A tryptophan, set in a strand between a lysine and a tyrosine, marks this site on a Rieske domain-containing protein from Flavobacteriales. The starting design, a 94-residue minibinder, pairs its third strand with that target strand and lays its third helix alongside. Every structure and outcome here is a computed prediction, not a laboratory measurement.

Target: MFLHNFQLFNGSIKKRGSLFTRKIKWYRIGAKSDLLVEIPPNKPKAYSIAGKNIILCKTEDGELTALIDKCPHQGKRLSDGWCEENKVVCPYHRYSFDLKTGLGSGTGIDVFPLSEREDGLYVGINRWVWF

Starting design: NLEQKMEELMERLRQEFEEFVSENTKIEVYYEEGVLFVALLLNSPDNDGKILSSDEYLFAIPEEEVEKFKVEELVKEMVELVEEAIEEHEREQQ

Here is the predicted structure of the unmutated complex.
């Protein structure tokens, strides 16, 4: 499997000399088939990966998405909420965020890329590049 | 001209990168929408050879920069960055 696409990626790009550089660290979460069984269609599931709390959520068509487990309104855990209409909903103020874009309720939350490989599903975390 | 320069740069980078490829190191050079990309994937296996994590580096040279600099200068910069990324990755494995 080769790397594809210089997708929209604005916060972690650095310039050194003539070159622009981005780094993503990929962490294996588990077998996709296991994760699809573990994650109910209406409930975000929390994971702690690389010191970050993230949620995995299932879209209405059964695909997995990864988002930060933190509502921007007072930092409550989105894992305490639910999923509906392709959004995760925070139970404390009912703010909601699109599962694919992270946008909603007049703001946005971090969304993390997922990559399926032969040996499992990986979540990508942007990292600063120190050169 | 720029097209010839771009082709020369990509060929030179592929030649330089042949020695870096291994079981746990993949590298690809490609051009897309006015930008030359080098994608570097560095796997982190456990003691049993299972991959737990990977570092992915994407290096980009817009064609405007390719136009400004000599191919040799760009090759040197890119190789240095790739070597630094590999060294950083190796340090993190310890």
């Amino acid at each position: 499997m080769f790397l594809h696409n210089f997708q929209l990626f604005n916060g972690s790009i650095k310039k050194r000399g003539s070159l622009f550089t981005r780094k993503i660290k990929w962490y294996r979460i588990g077998a996709k088939s296991d994760l699809l069984v573990e994650i109910p269609p209406n409930k975000p599931k929390a994971y702690s990966i690389a010191g970050k709390n993230i949620i995995l959520c299932k879209t209405e068509d059964g695909e997995l998405t990864a988002l930060i487990d933190k509502c921007p309104h007072q930092g409550k855990r989105l894992s305490d909420g639910w999923c509906e209409e392709n959004k995760v909903v925070c139970p404390y103020h009912r703010y909601s965020f699109d599962l694919k874009t992270g946008l909603g309720s007049g703001t946005g939350i971090d969304v993390f890329p997922l990559s399926e490989r032969e040996d499992g599903l990986y979540v990508g975390i942007n990292r600063w590049v120190w050169f | 001209n720029l097209e010839q320069k771009m082709e020369e740069l990509m060929e030179r980078l592929r030649q330089e990168f042949e020695e870096f490829v291994s079981e746990n190191t993949k590298i690809e050079v490609y051009y897309e929408e006015g930008v030359l990309f080098v994608a570097l994937l560095l796997n982190s296996p456990d003691n049993d050879g299972k991959i737990l994590s990977s570092d992915e580096y994407l290096f980009a040279i817009p064609e405007e920069e390719v136009e400004k600099f000599k191919v040799e200068e760009l090759v040197k910069e890119m190789v240095e960055l790739v070597e630094e990324a590999i060294e950083e990755h190796e340090r993190e494995q310890q």

Each mutant is built on the running best and compared with it. All substitutions are in the binder.

## L41S

The L41S mutant looks like a far worse binder than the starting design, and cannot be placed on the target with confidence. L41, in the second strand, only grazes target R117, so its contacts do not explain the loss. The leucine may support the binder's fold in a way that small, polar serine cannot.

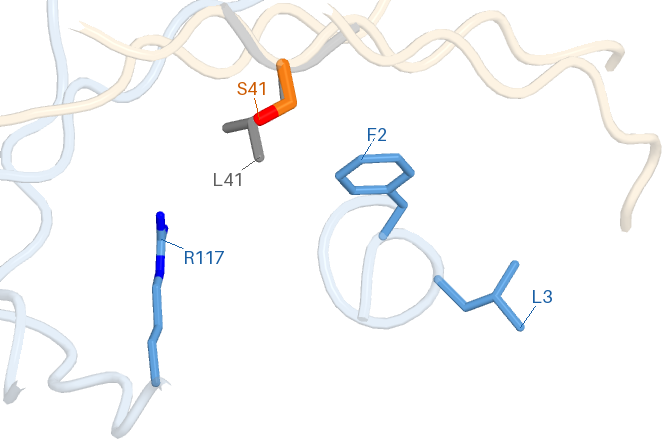
L41S near target F2, L3 and R117, with the old side chain gray, the new one orange and the target blue. These views use one predicted model apiece and draw its polar contacts as dashes; only those that persist from model to model count as bonds in the text.

## M78F

M78F improves predicted binding and becomes the running best. Both side chains rest against target L19 from the third helix, but a rigid aromatic ring may fit that leucine more snugly. Nearby, binder E77 comes into contact with target G17 and S18.

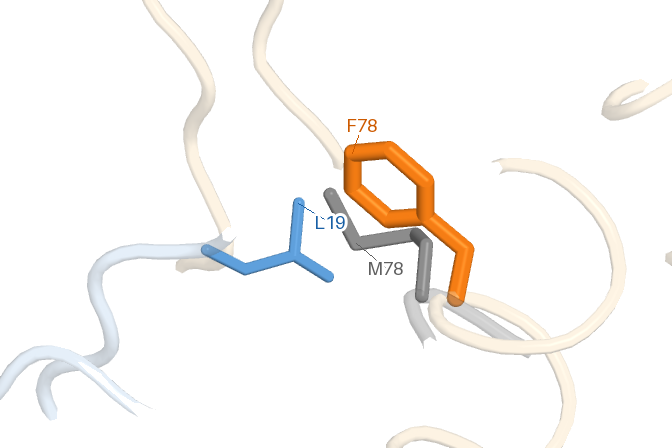
M78F beside target L19.

## E33D

Predicted affinity stays level with E33D, which is not kept. Neither acid makes lasting contact with the target from this loop, so shortening the side chain plausibly matters little.

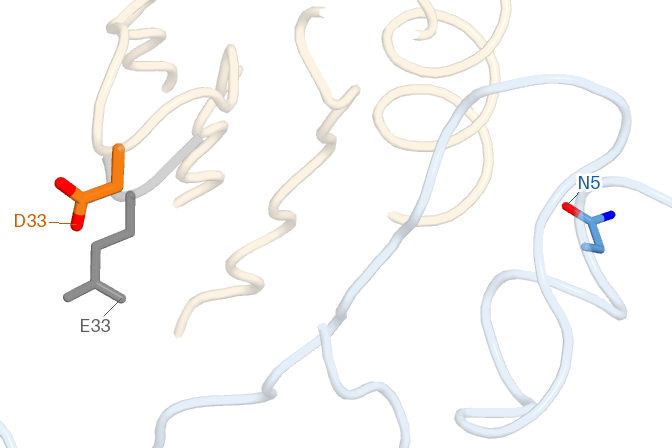
E33D with target N5.

## N43D and F69N

With N43D and F69N, the modelled hold on the target tightens, and both are carried forward. In the second strand, N43 only brushes target R117, whereas negatively charged D43 forms a salt bridge with it. Loop residue 69 gives up most of its contact with target S18. The salt bridge is the likelier cause, though neither substitution is tested alone.

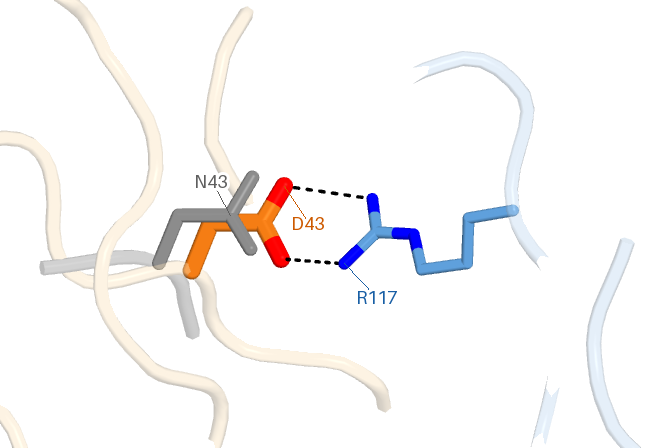
N43D beside target R117.

## E28T and I61V

Together, E28T and I61V leave predicted binding about where it is, and the running best stands. In the first strand, threonine loses the glutamate's faint contact with target F2 and H4. In the third, valine still reaches target L19, suggesting that the smaller branched side chain suffices.

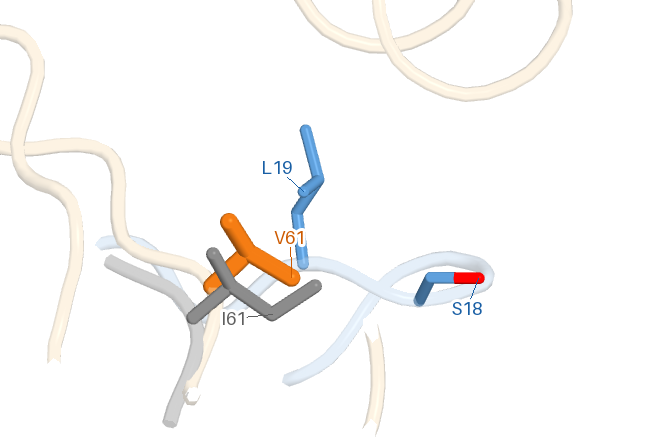
I61V near target S18 and L19.

## N69H

The N69H mutant looks like neither a better nor a worse binder and is set aside. Histidine hydrogen-bonds to target S18, which asparagine only skims. Such a bond between loops may do little more than replace one to water.

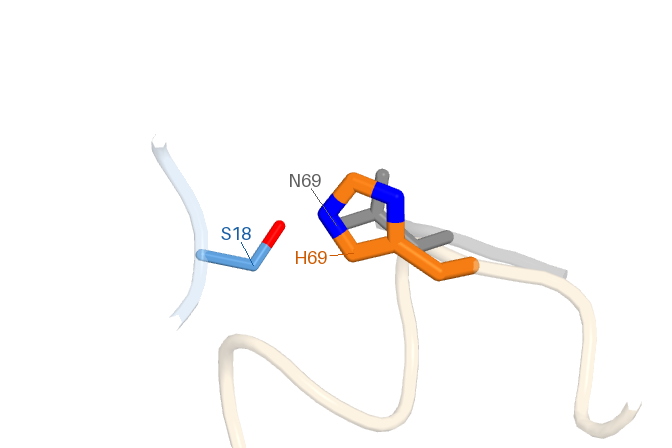
N69H beside target S18.

## D55N, F78L and A85L

D55N, F78L and A85L together weaken predicted binding. Neutral N55, in the third strand, still lies against target K23 but loses the salt bridge to K25. In the third helix, L78 keeps contact with target L19 and L85 with F131, while binder E77 loses its hydrogen bonds to S18. The missing charge and the missing ring are both plausible causes.

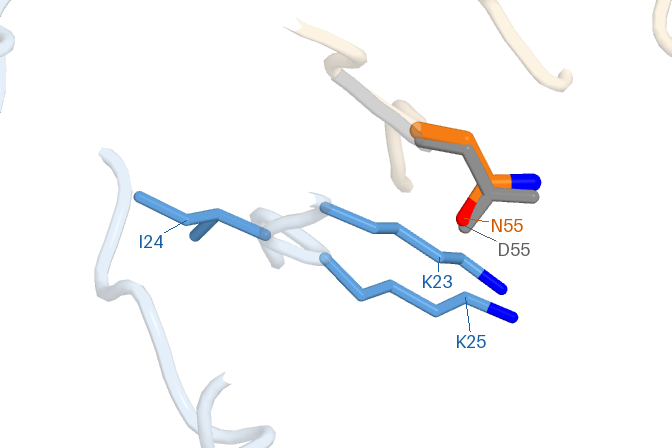
D55N with target K23, I24 and K25.

## L58P

Predicted affinity falls sharply with L58P, and no reliable binding pose emerges. L58 leans on target F6 and R22 and pairs with the backbone of R22. Proline has no amide hydrogen to donate and fits poorly within a sheet, so it probably disrupts the strand pairing.

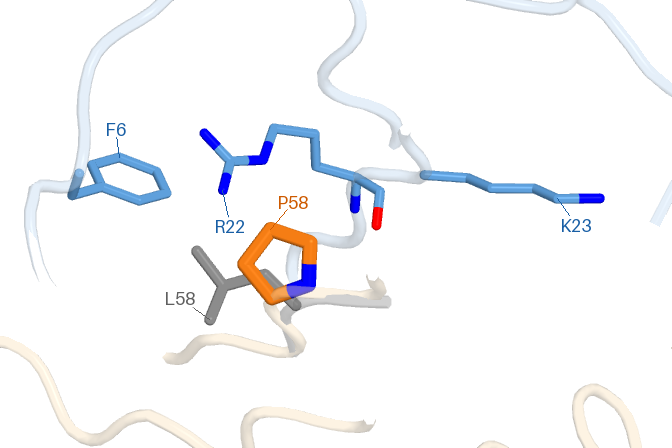
L58P, laid onto the earlier design's pose, with target F6, R22 and K23.

## D43A and E56D

With D43A and E56D, the modelled grip loosens greatly. Alanine removes the salt bridge from position 43 to target R117. D56, in the third strand, keeps the backbone pairing with target I24 and the hydrogen bond to W26, and forms its own salt bridge with R117. That replacement does not rescue the mutant, although either substitution could be responsible.

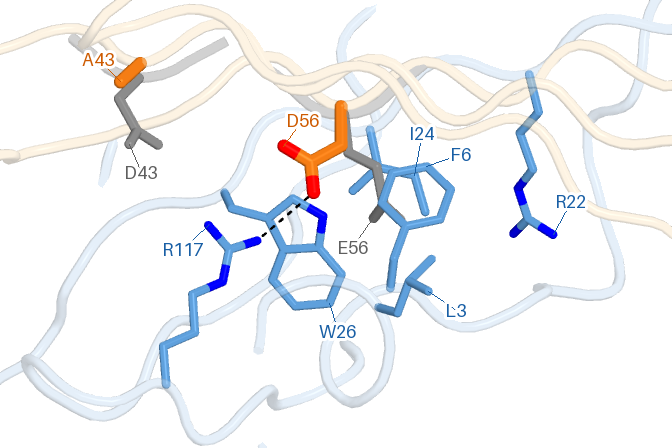
E56D and D43A among target L3, F6, R22, I24, W26 and R117.

## F59H

F59H has no clear effect on predicted binding and is not kept. This third-strand position trades packing against target T21 for a hydrogen bond to it. Threonine offers both a methyl and a hydroxyl, which may be why either ring serves.

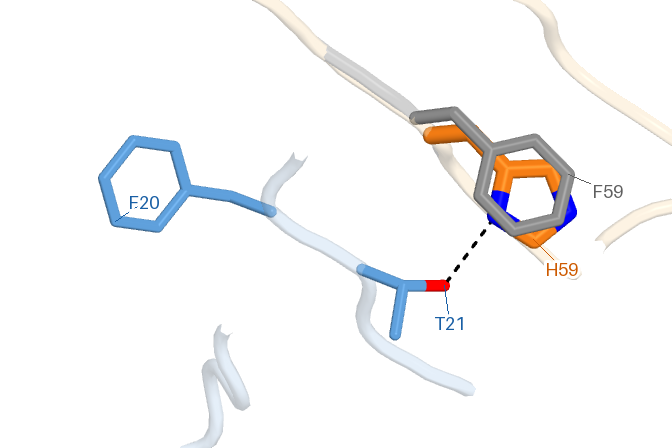
F59H beside target F20 and T21.

## E28T and E73D

The mutant carrying E28T and E73D looks about as good a binder as the running best, which stays. T28 again drops the marginal contact with target F2 and H4. Position 73, in the third helix, has no steady target partner with either acid.

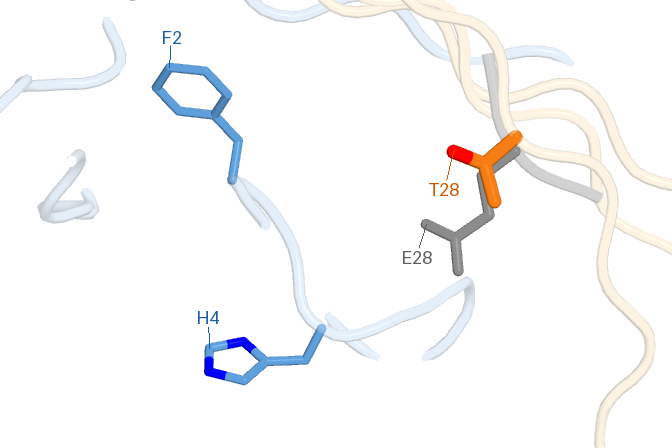
E28T near target F2 and H4.

## D43Q and I51W

D43Q and I51W make predicted binding much worse. Uncharged glutamine loses the salt bridge to target R117. Loop residue I51 nestles against target Y122, whereas tryptophan finds no stable contact, perhaps because it is too bulky. This is another large loss involving D43, but again it has a companion substitution.

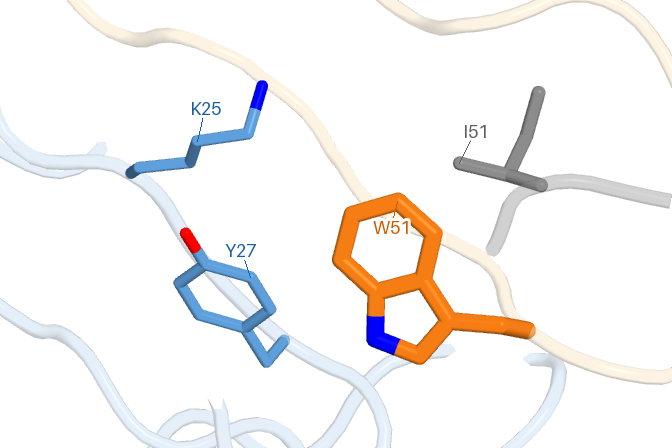
I51W near target K25 and Y27, with the old binder laid onto the new pose.

## E56V

Predicted affinity drops with E56V. Valine preserves the backbone pairing with target I24 and packs against F2, F6 and W26, but cannot accept a hydrogen bond from the W26 ring. The added nonpolar contact apparently does not make up for the glutamate's polar interaction.

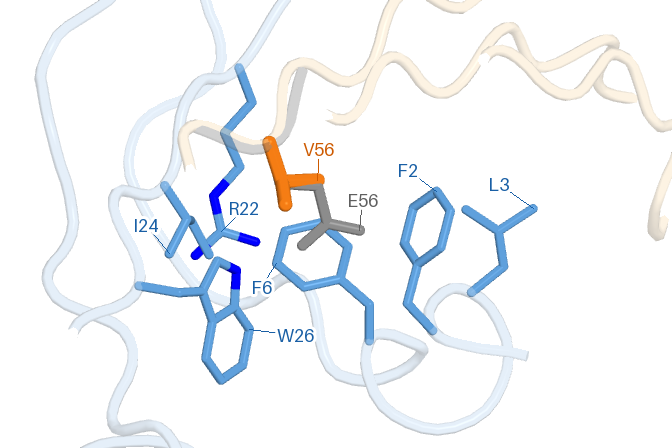
E56V among target F2, L3, F6, R22, I24 and W26.

## S53A, A60S and I61V

With S53A, A60S and I61V, the modelled hold strengthens, and all three join the running best. All lie in the third strand. A53 touches target Y27 more lightly than serine does, S60 keeps the backbone pairing with F20, and V61 stays on L19. Elsewhere, binder I51 regains a backbone hydrogen bond to target Y122, and binder E56 and E77 settle against I24 and L19. The strand may sit better overall, but no single substitution can take the credit.

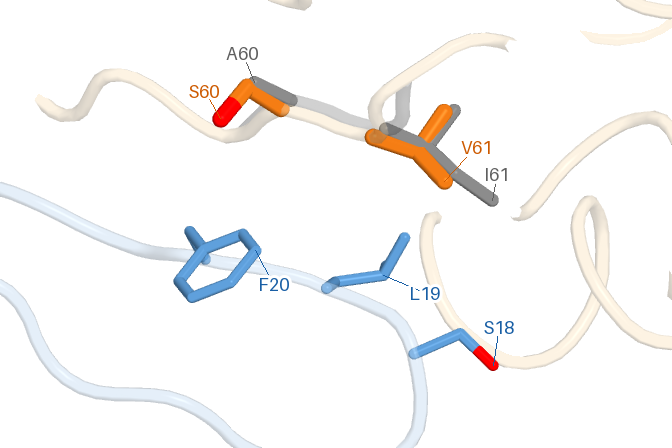
A60S and I61V with target S18, L19 and F20.

## Y57N

Y57N severely impairs predicted binding, leaving no trustworthy pose. From the third strand, Y57 hydrogen-bonds to target K23 and packs against both K23 and F131. Asparagine can form hydrogen bonds, but probably lacks the reach and flat surface to span these residues.

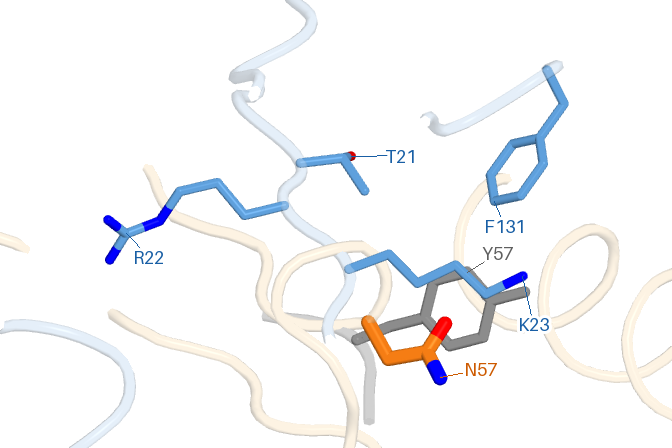
Y57N, laid onto the earlier design's pose, with target T21, R22, K23 and F131.

## A39N and S60A

The mutant with A39N and S60A looks like a worse binder than the running best. N39, in the second strand, only grazes target F2 and L3, and A60 retains the pairing with F20. Farther off, binder A85 and E88 lose contact with target F131. The local contacts explain little, and the result fits either a benefit from S60 or a cost from N39.

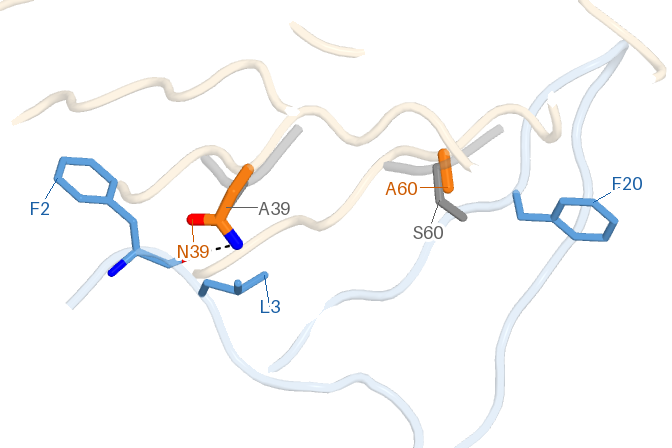
S60A and A39N with target F2, L3 and F20.

## E28Q and E77P

E28Q and E77P together lower predicted binding greatly. Q28 lies against target F2 just as the glutamate does. P77 still touches L19 but loses the hydrogen bonds to the side chain and backbone of target S18, and binder A85 and E88 leave F131. Proline is the likelier cause, since it may also distort the third helix.

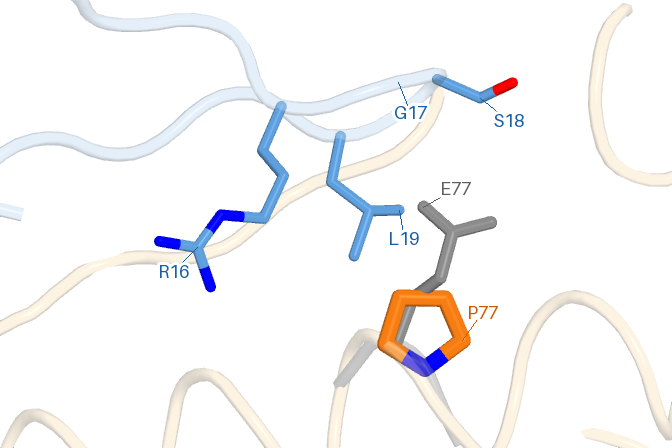
E77P with target R16, G17, S18 and L19.

## What the target wants

The best design overall carries N43D, S53A, A60S, I61V, F69N and M78F. It is predicted to bind far better than the start, with a confidently modelled interface.

Final design: NLEQKMEELMERLRQEFEEFVSENTKIEVYYEEGVLFVALLLDSPDNDGKILASDEYLFSVPEEEVEKNKVEELVKEFVELVEEAIEEHEREQQ

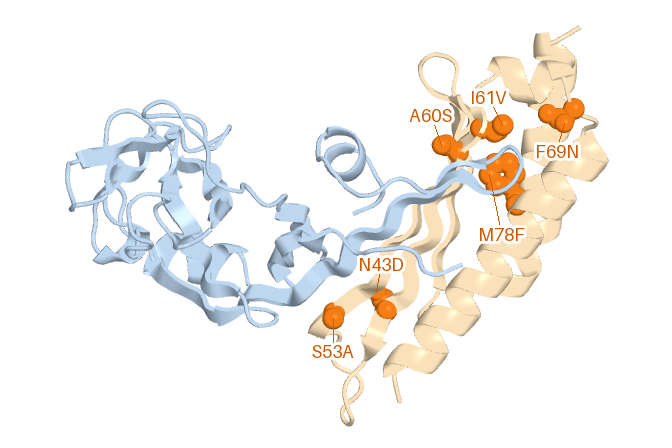
The final complex, with the target pale blue, the binder pale orange and side chains that differ from the start as orange spheres.

The predictions favor an unbroken third strand, with binder positions 52, 54, 56, 58 and 60 pairing with the backbones of target R28, W26, I24, R22 and F20. Along it, they prefer glutamate at 56 for target W26 and tyrosine at 57 for K23 and F131. Target L19 suits nonpolar neighbors, with phenylalanine at 78, valine or isoleucine at 61, and leucine at 81.

The site is rich in positive charge, and the best model answers with acids: binder D43 for target R117, D55 for K25, E84 for R16, and E88 and E92 for K23. Support for D43, D55, I51 and E77 comes from combined substitutions, while L81 and the acids at 84, 88 and 92 are untested.

Binder positions 28, 33, 59, 69 and 73 appear tolerant of the changes tried. The predictions argue against proline in the pairing strand and probably in the third helix, against small polar replacements for L41 or Y57, and against exchanging the hydrogen bond to target W26 for packing alone.